User: The target is a type II toxin-antitoxin system RelE/ParE family toxin from Bacteroidota, possibly a single domain of it: MKVIWTKQAQIDYDLNIEYLLSEWSEKVAMNFINQVSLTIELLLINPYLYQQSDYQDIRKAFITKHISLFYKPETERIVLIRFWNNSSPTEDLSI

The starting binder is a nanobody: DVQLQASGGGSVQAGGSLRLSCVASQNISIFILLGWYRQVPGSQRERVALILGPGIYYAGSVEGRFTISRDNAKNSIYLQMNNLKPEDSAVYYCRAGDDDDYWGQGTQVTVSS

In silico complex, binder last:
């Protein structure tokens, strides 16, 4: 079982860390990184752990109270699609 | 327990270059945060450059001039400092962290005009 980072997911991840470093703290940024790693470990054990999103074949995992991960489980891999702020309008979400 | 040994500081004229090194006593691949910080007397220690998770982040004042890197095989973290300015003069400290923080002893950089 492999983890595949889409370009957009990597951009989302980096922007979230940049925001946390500039507006919060190193500790908060490290916690986000640790929560992402923990969630990916759980998904490698059970790719279907979280419920489907409104998008077919895309599932939504909660990273923190404010940030969700949209991902697609596939036969031999998990594809990370987007990291999304839960407060942002869903009509702005592009998958 | 991890010990960090910083070196490579010195005196250079403005426009010059220095390369700082930090050697760890243990494997650095396990740390979520590797970084360089600097401090002038009487001021707070400031962040200069970080490797944090998969990303690299620089203070705005050094972006484009400084490059952080790592060599896991040598348990080493580097800071390549180019186009140095007098305001870059400080004691530079390396850092490695996850749940615990480890700091080097510092290395002095002095840039003369």
């Amino acid at each position: 079982m492999k983890v595949i980072w889409t370009k957009q997911a990597q951009i989302d991840y980096d922007l979230n860390i940049e925001y946390l470093l500039s507006e919060w703290s190193e500790k908060v940024a490290m916690n986000f990184i640790n929560q992402v790693s923990l969630t990916i470990e759980l998904l490698l054990i059970n790719p279907y752990l979280y419920q489907q999103s409104d998008y077919q074949d895309i599932r939504k995992a909660f990273i923190t109270k404010h940030i969700s991960l949209f991902y697609k489980p596939e036969t031999e891999r998990i594809v990370l699609i987007r990291f999304w702020n839960n407060s942002s309008p869903t009509e702005d979400l592009s998958i | 327990d991890v010990q960090l040994q910083a070196s490579g500081g010195g005196s250079v004229q403005a426009g010059g270059s220095l390369r700082l090194s930090c050697v760890a006593s243990q494997n650095i691949s396990i740390f979520i945060l590797l970084g360089w910080y600097r401090q002038v007397p009487g001021s707070q220690r400031e962040r200069v450059a970080l490797i944090l998770g998969p990303g690299i982040y620089y203070a705005g004042s050094v972006e484009g001039r400084f490059t952080i890197s790592r060599d896991n095989a040598k348990n080493s973290i580097y800071l390549q400092m180019n186009n140095l300015k007098p305001e870059d003069s400080a004691v530079y400290y390396c850092r490695a962290g996850d749940d615990d923080d480890y700091w080097g002893q510092g290395t002095q950089v002095t840039v003369s005009s």

Where do they meet?

Expert: On a helical surface of the target. Binder I32 and L33 in CDR1 cover target M30, with I32 also reaching target I33. In CDR2, L50, L52, P54 and Y57 lie across target Y13, I17, E18, L21 and I33. Framework Y37 and R47 and CDR3 R95 converge on target E26.

Numbering runs sequentially along each chain, with no antibody scheme. All structures and binding effects here come from computation, not experiment.

User: Would L50F, G53A and D98S together be a predicted gain or loss?

Expert: A large loss. Binder L50 rests on target L21, while G53 and D98 only graze target I33 and M30. The candidate cannot be placed reliably. Phenylalanine may crowd L21, but the mutations are not separated.

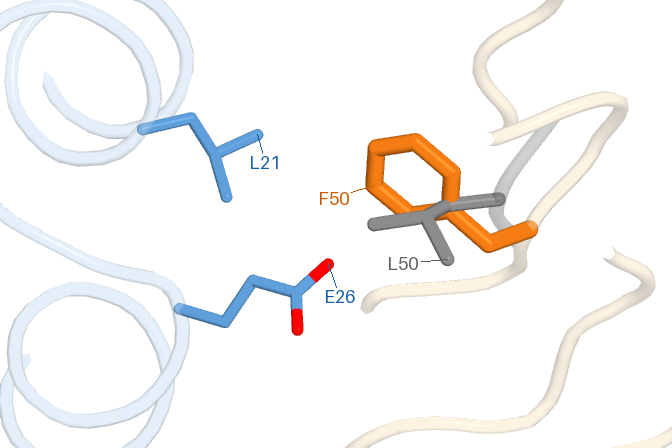
L50F near target L21 and E26, with the old side chain gray, the new one orange and target residues blue. In every panel, a dashed line is a polar contact in that particular model; some don't hold up in repeat predictions, and the text doesn't count them.

User: Claim: I32R with Y57F is predicted to bind better than the baseline. Agree?

Expert: Disagree; it is predicted to bind worse, and its position is uncertain. Arginine brings charge where isoleucine covers greasy target M30 and I33. Phenylalanine removes the hydroxyl from a ring lying on target I17, E18 and L21. Either could matter.

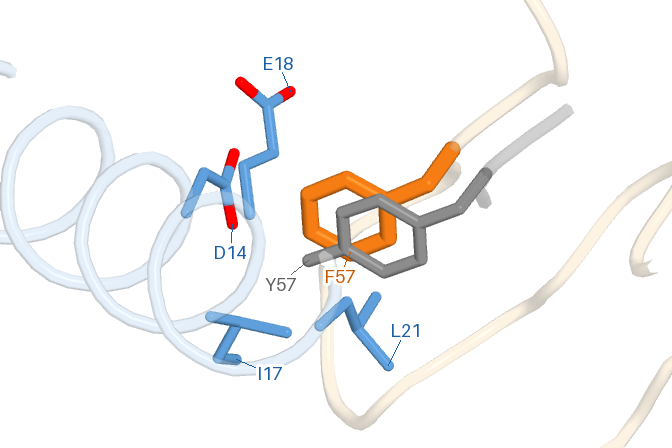
Y57F beside target D14, I17, E18 and L21.

User: Is a candidate with I30Q, I32L and D98T expected to bind worse?

Expert: No, better, and it becomes the baseline. Binder position 30 has no lasting contact either way. L32 keeps target M30 but leaves I33, and T98 skims M30 as aspartate does. These contacts don't explain the gain.

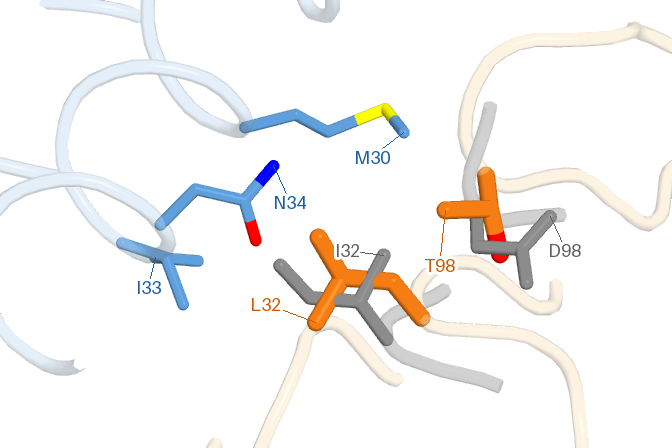
I32L and D98T near target M30, I33 and N34.

User: Describe the predicted effect of L50D with Y57S.

Expert: Decline, and a steep one. In the baseline, Y57 hydrogen-bonds to target D14 besides covering I17, E18 and L21. Serine is probably too short for that, and aspartate puts a charge by hydrophobic target L21. No trustworthy binding arrangement emerges.

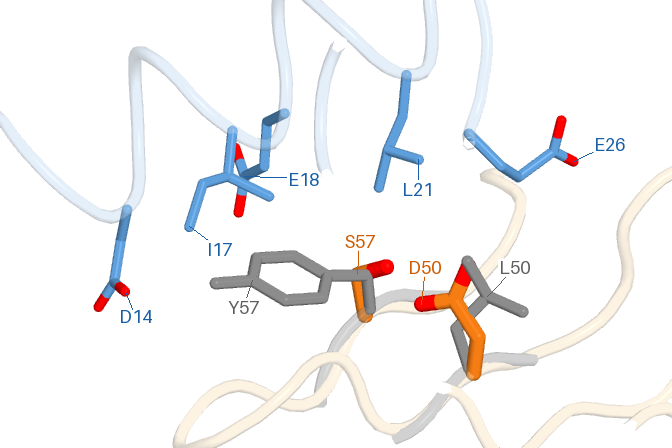
Y57S and L50D laid onto the baseline pose, with target D14, I17, E18, L21 and E26.

User: Does T98F cost us anything in predicted binding?

Expert: Yes, some is lost. Threonine and phenylalanine both just brush target M30, so the ring adds bulk without new packing. The contacts show no clear cause for the drop.

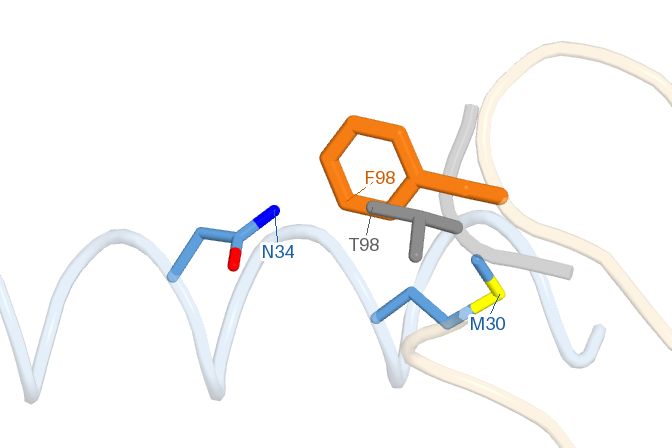
T98F near target M30 and N34.

User: Tell me what L32I, L52Y and R95H do to predicted affinity.

Expert: They lower it, and the placement becomes doubtful. In the baseline, L32 meets target M30, L52 spans target L21 and I33, and R95 forms a salt bridge with target E26. Shorter, mostly neutral histidine may miss that bridge, or tyrosine may be too large.

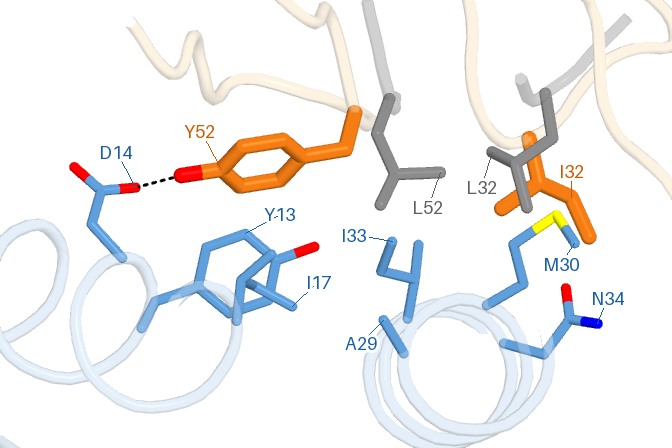
L52Y and L32I among target Y13, D14, I17, A29, M30, I33 and N34.

User: Would L33V with R95Q be a modelled gain or loss?

Expert: A heavy loss, with no dependable fit. Binder L33 lies against target E26 and M30, and valine has less reach. Glutamine cannot supply the charge R95 offers E26. Both mutations plausibly disturb the same spot.

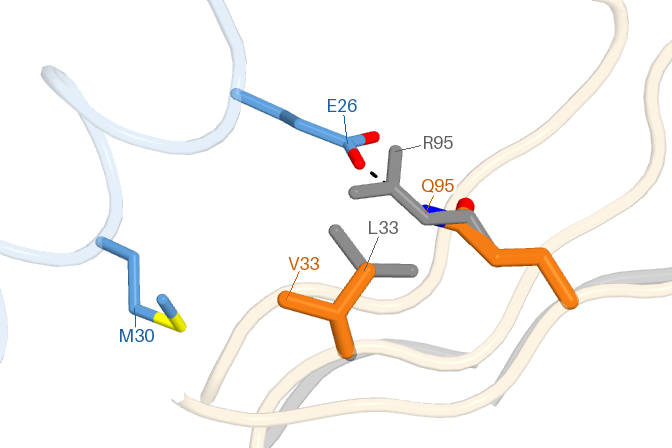
L33V and R95Q by target E26 and M30.

User: Claim: L33F with L50Y beats the baseline in predicted binding. Agree?

Expert: Disagree; it comes out far worse, with no convincing placement. Rings replace the leucines that sit on target E26 and M30 and on target L21, perhaps overfilling those spaces.

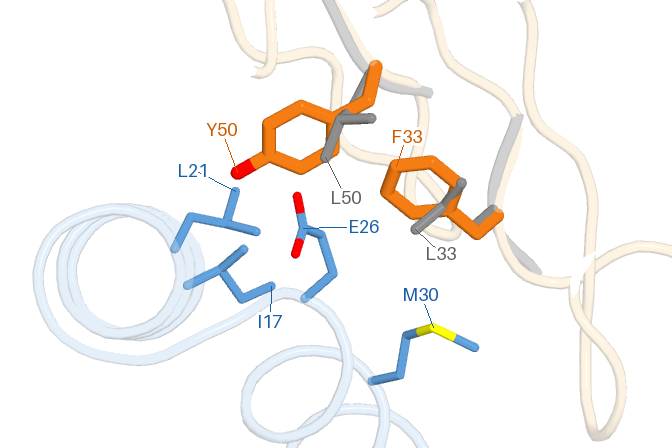
L33F and L50Y laid onto the baseline pose, with target I17, L21, E26 and M30.

User: Is S29T with G97W predicted to bind worse?

Expert: No, better, so both mutations join the baseline. Glycine hardly reaches target M30, whereas W97 packs against target E26, K27 and M30. Its broad ring suits methionine and the carbon stems of the charged residues. Binder position 29 stays off the interface, so tryptophan is the likelier cause, though it is not tested alone.

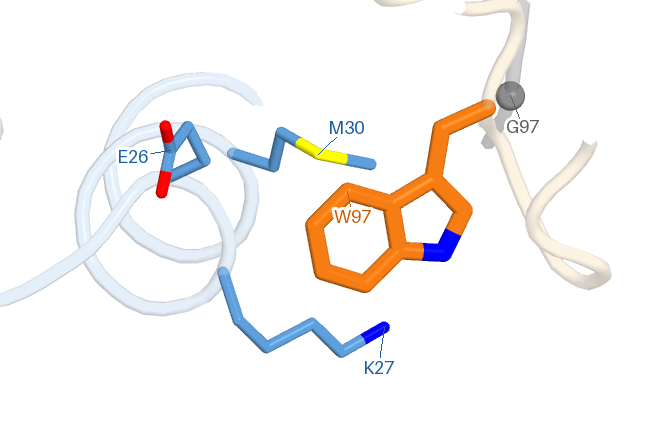
G97W against target E26, K27 and M30.

User: What is the computed consequence of P54D?

Expert: Decline, a large one. Binder P54 touches target Y13 only lightly here, yet the candidate has no reliable pose. Proline may hold CDR2 in shape, or aspartate may be unwelcome near this acidic helix.

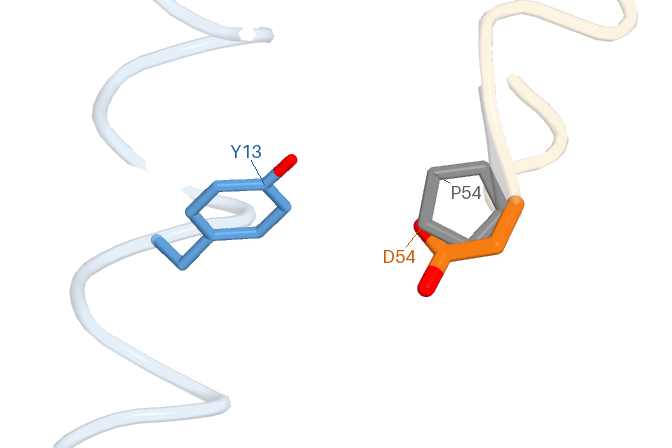
P54D laid onto the baseline pose, beside target Y13.

User: Does L50Y with R95Y cost any predicted binding?

Expert: Yes, a great deal, and where it would sit is unclear. Tyrosine at 95 cannot form the salt bridge to target E26, and at 50 it may be too bulky for the leucine's place on target L21.

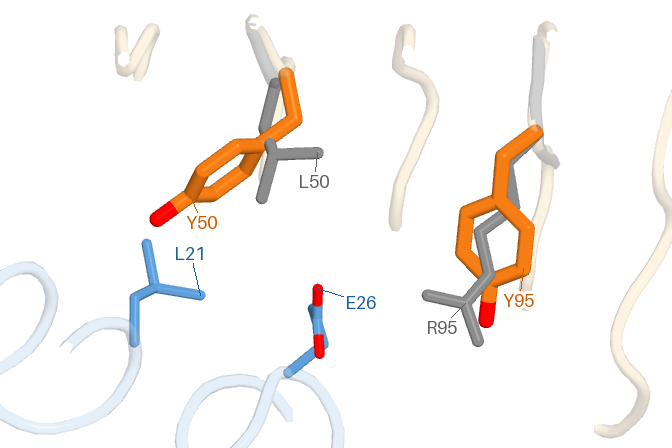
L50Y and R95Y laid onto the baseline pose, with target L21 and E26.

User: What does L32W do to predicted affinity?

Expert: Lowers it. Tryptophan still covers target M30, but binder L33 loses its contact there, while L52 picks up M30 and Y57 packs against target D14. The larger ring seems to shift its neighbours unfavourably.

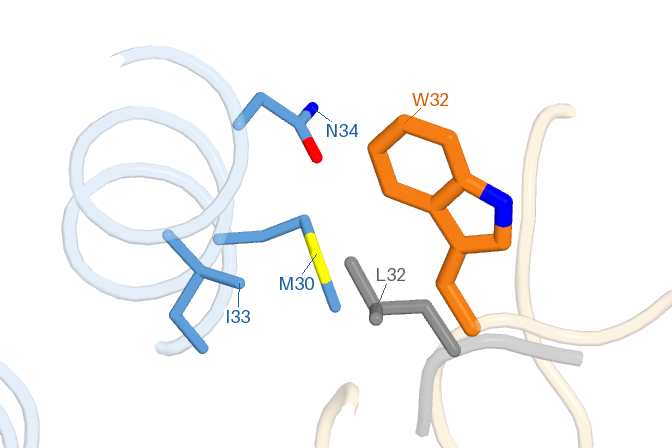
L32W near target M30, I33 and N34.

User: Would L33V alone be a predicted gain or loss?

Expert: A large loss, with no stable placement, so this mutation is damaging even with R95 intact. Valine is still hydrophobic, which suggests that leucine's length and shape matter against target E26 and M30.

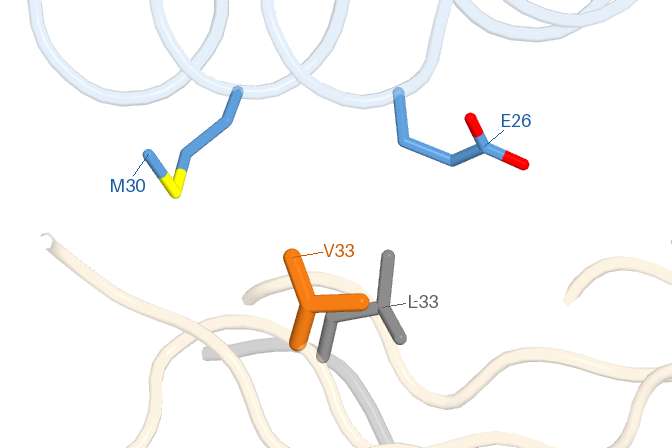
L33V by target E26 and M30.

User: Claim: L33P with L52M is a better binder in the predictions. Agree?

Expert: Disagree; it is much worse and cannot be positioned with confidence. Proline gives up leucine's reach toward target E26 and M30 and may distort the backbone. That leaves open whether methionine could replace L52 on target L21 and I33.

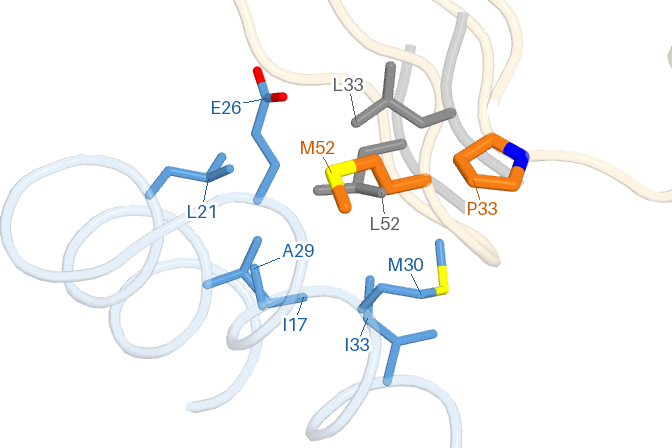
L52M and L33P among target I17, L21, E26, A29, M30 and I33.

User: Is T98G expected to bind worse than the baseline?

Expert: No, better, and it is carried forward. Threonine grazes target K27 and M30, glycine only M30, and binder L32 now reaches target I33. Since phenylalanine does worse here, less bulk or more flexibility may help the loops settle.

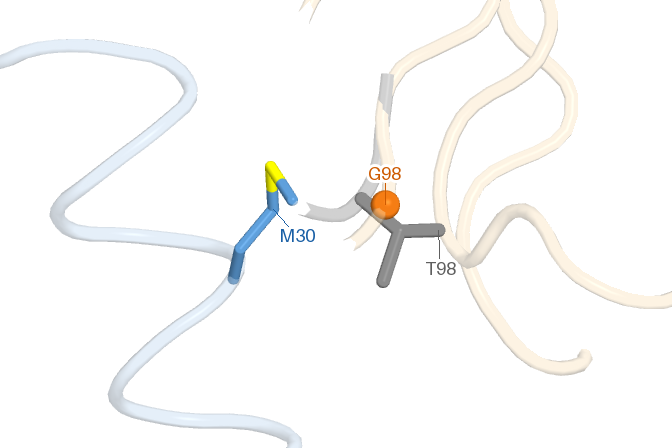
T98G near target M30.

User: Give me a word for the predicted effect of L52V, Y57I and R95N.

Expert: Decline, a sharp one. N95 loses the salt bridge to target E26. I57 keeps target I17 and E18 but loses D14 and L21. V52 trades target L21 and I33 for I17 and a backbone hydrogen bond to Y13.

Binder Y37 and L50 also lose their packing on E26 and L21. New contacts from binder L33 to target I33 and from P54 to target W5 apparently don't compensate.

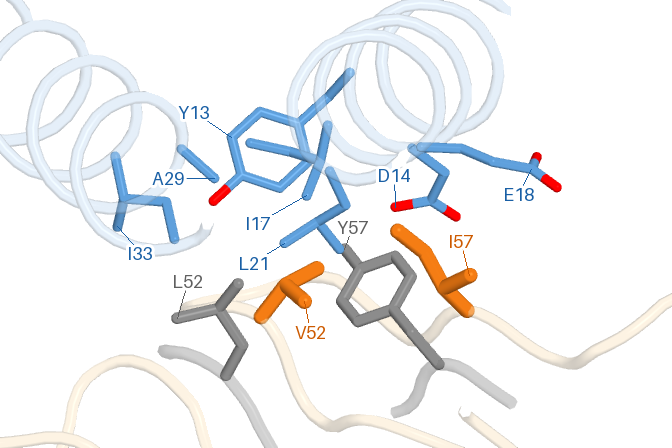
Y57I and L52V among target Y13, D14, I17, E18, L21, A29 and I33.

User: Do L32Q, P54I and W97E cost us predicted binding?

Expert: Yes, a lot. Q32 keeps target M30 and hydrogen-bonds to N34, but leaves I33. I54 loses target Y13. E97 retains only a faint touch on target M30, and its charge may repel E26. Binder R47 also loses its salt bridge to target E26 and its hydrogen bond to the L21 backbone.

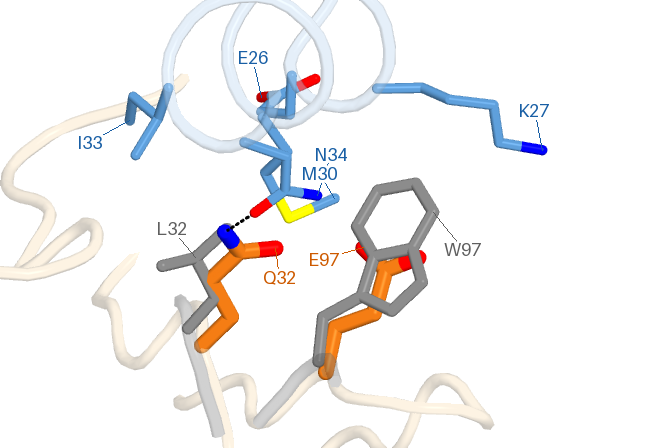
L32Q and W97E near target E26, K27, M30, I33 and N34.

User: Tell me what L32I with L50V does to computed affinity.

Expert: Lowers it. Isoleucine covers target M30 and I33 as leucine does, but the shorter V50 scarcely reaches target L21. That thinner packing is the more visible explanation, though L32I may contribute.

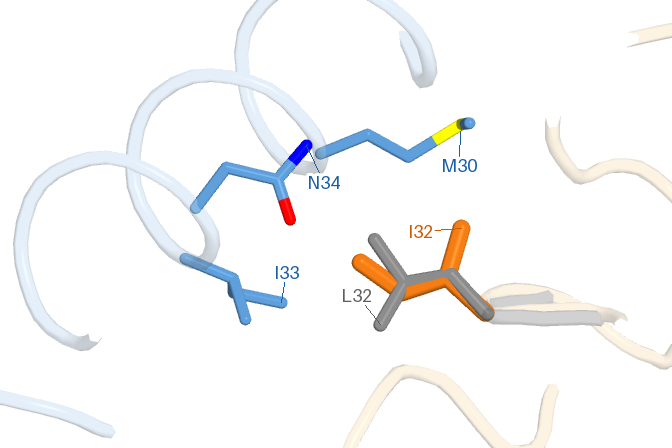
L32I by target M30, I33 and N34.

User: Would L32I with Y57W be a predicted gain or loss?

Expert: A loss. I32 again keeps its contacts. W57 holds only target L21, giving up I17, E18 and the hydrogen bond to D14, while binder R47 gains packing on target E26. Tyrosine's shape and hydroxyl seem to suit this helix better, although neither mutation is isolated.

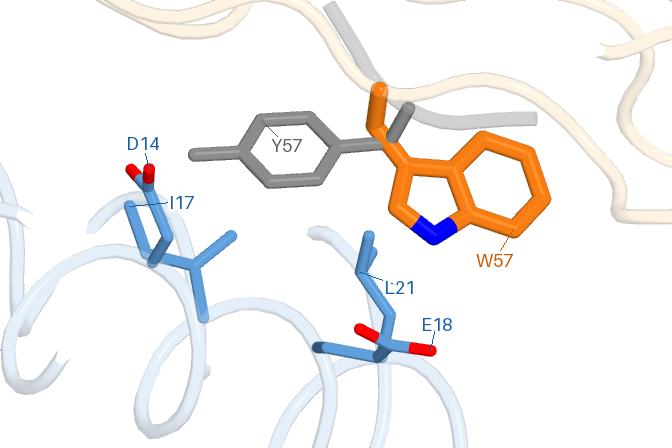
Y57W beside target D14, I17, E18 and L21.

User: Which design comes out best overall?

Expert: The one carrying S29T, I30Q, I32L, G97W and D98G, the last by way of threonine: DVQLQASGGGSVQAGGSLRLSCVASQNITQFLLLGWYRQVPGSQRERVALILGPGIYYAGSVEGRFTISRDNAKNSIYLQMNNLKPEDSAVYYCRAWGDDDYWGQGTQVTVSS

It is predicted to bind far better than the start, with moderate confidence in the modelled interface.

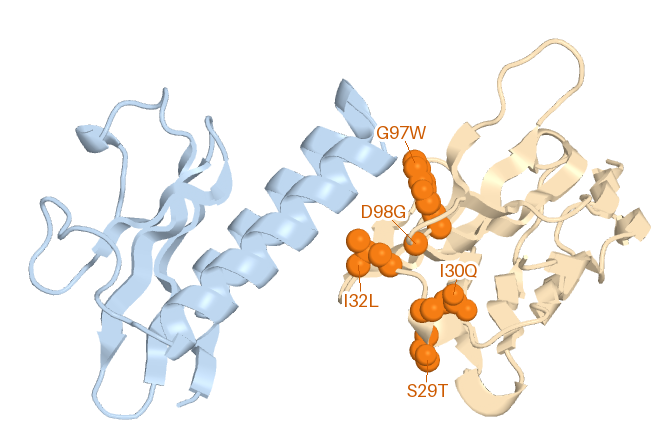
The final complex, with the target pale blue, the binder pale orange and side chains that differ from the start as orange spheres.

User: What does this target want from a binder?

Expert: The predictions favor well-fitted hydrophobic cover on target L21, M30 and I33, supplied by binder leucines 32, 33, 50 and 52. Target E26 is met by positive charge from R47 and R95 and a hydrogen bond from Y37. Binder Y57 covers target I17, E18 and L21 and bonds to D14, while P54 sits by Y13. In CDR3, the best design has a broad aromatic at 97 over target E26, K27 and M30, followed by glycine.

Single mutations argue against valine at 33, tryptophan at 32, aspartate at 54 and phenylalanine at 98. Every candidate that replaces L50, L52, Y57 or R95 also fares worse, though always alongside other mutations. The predictions therefore favor keeping those side chains and avoiding extra bulk or charge on the hydrophobic patch.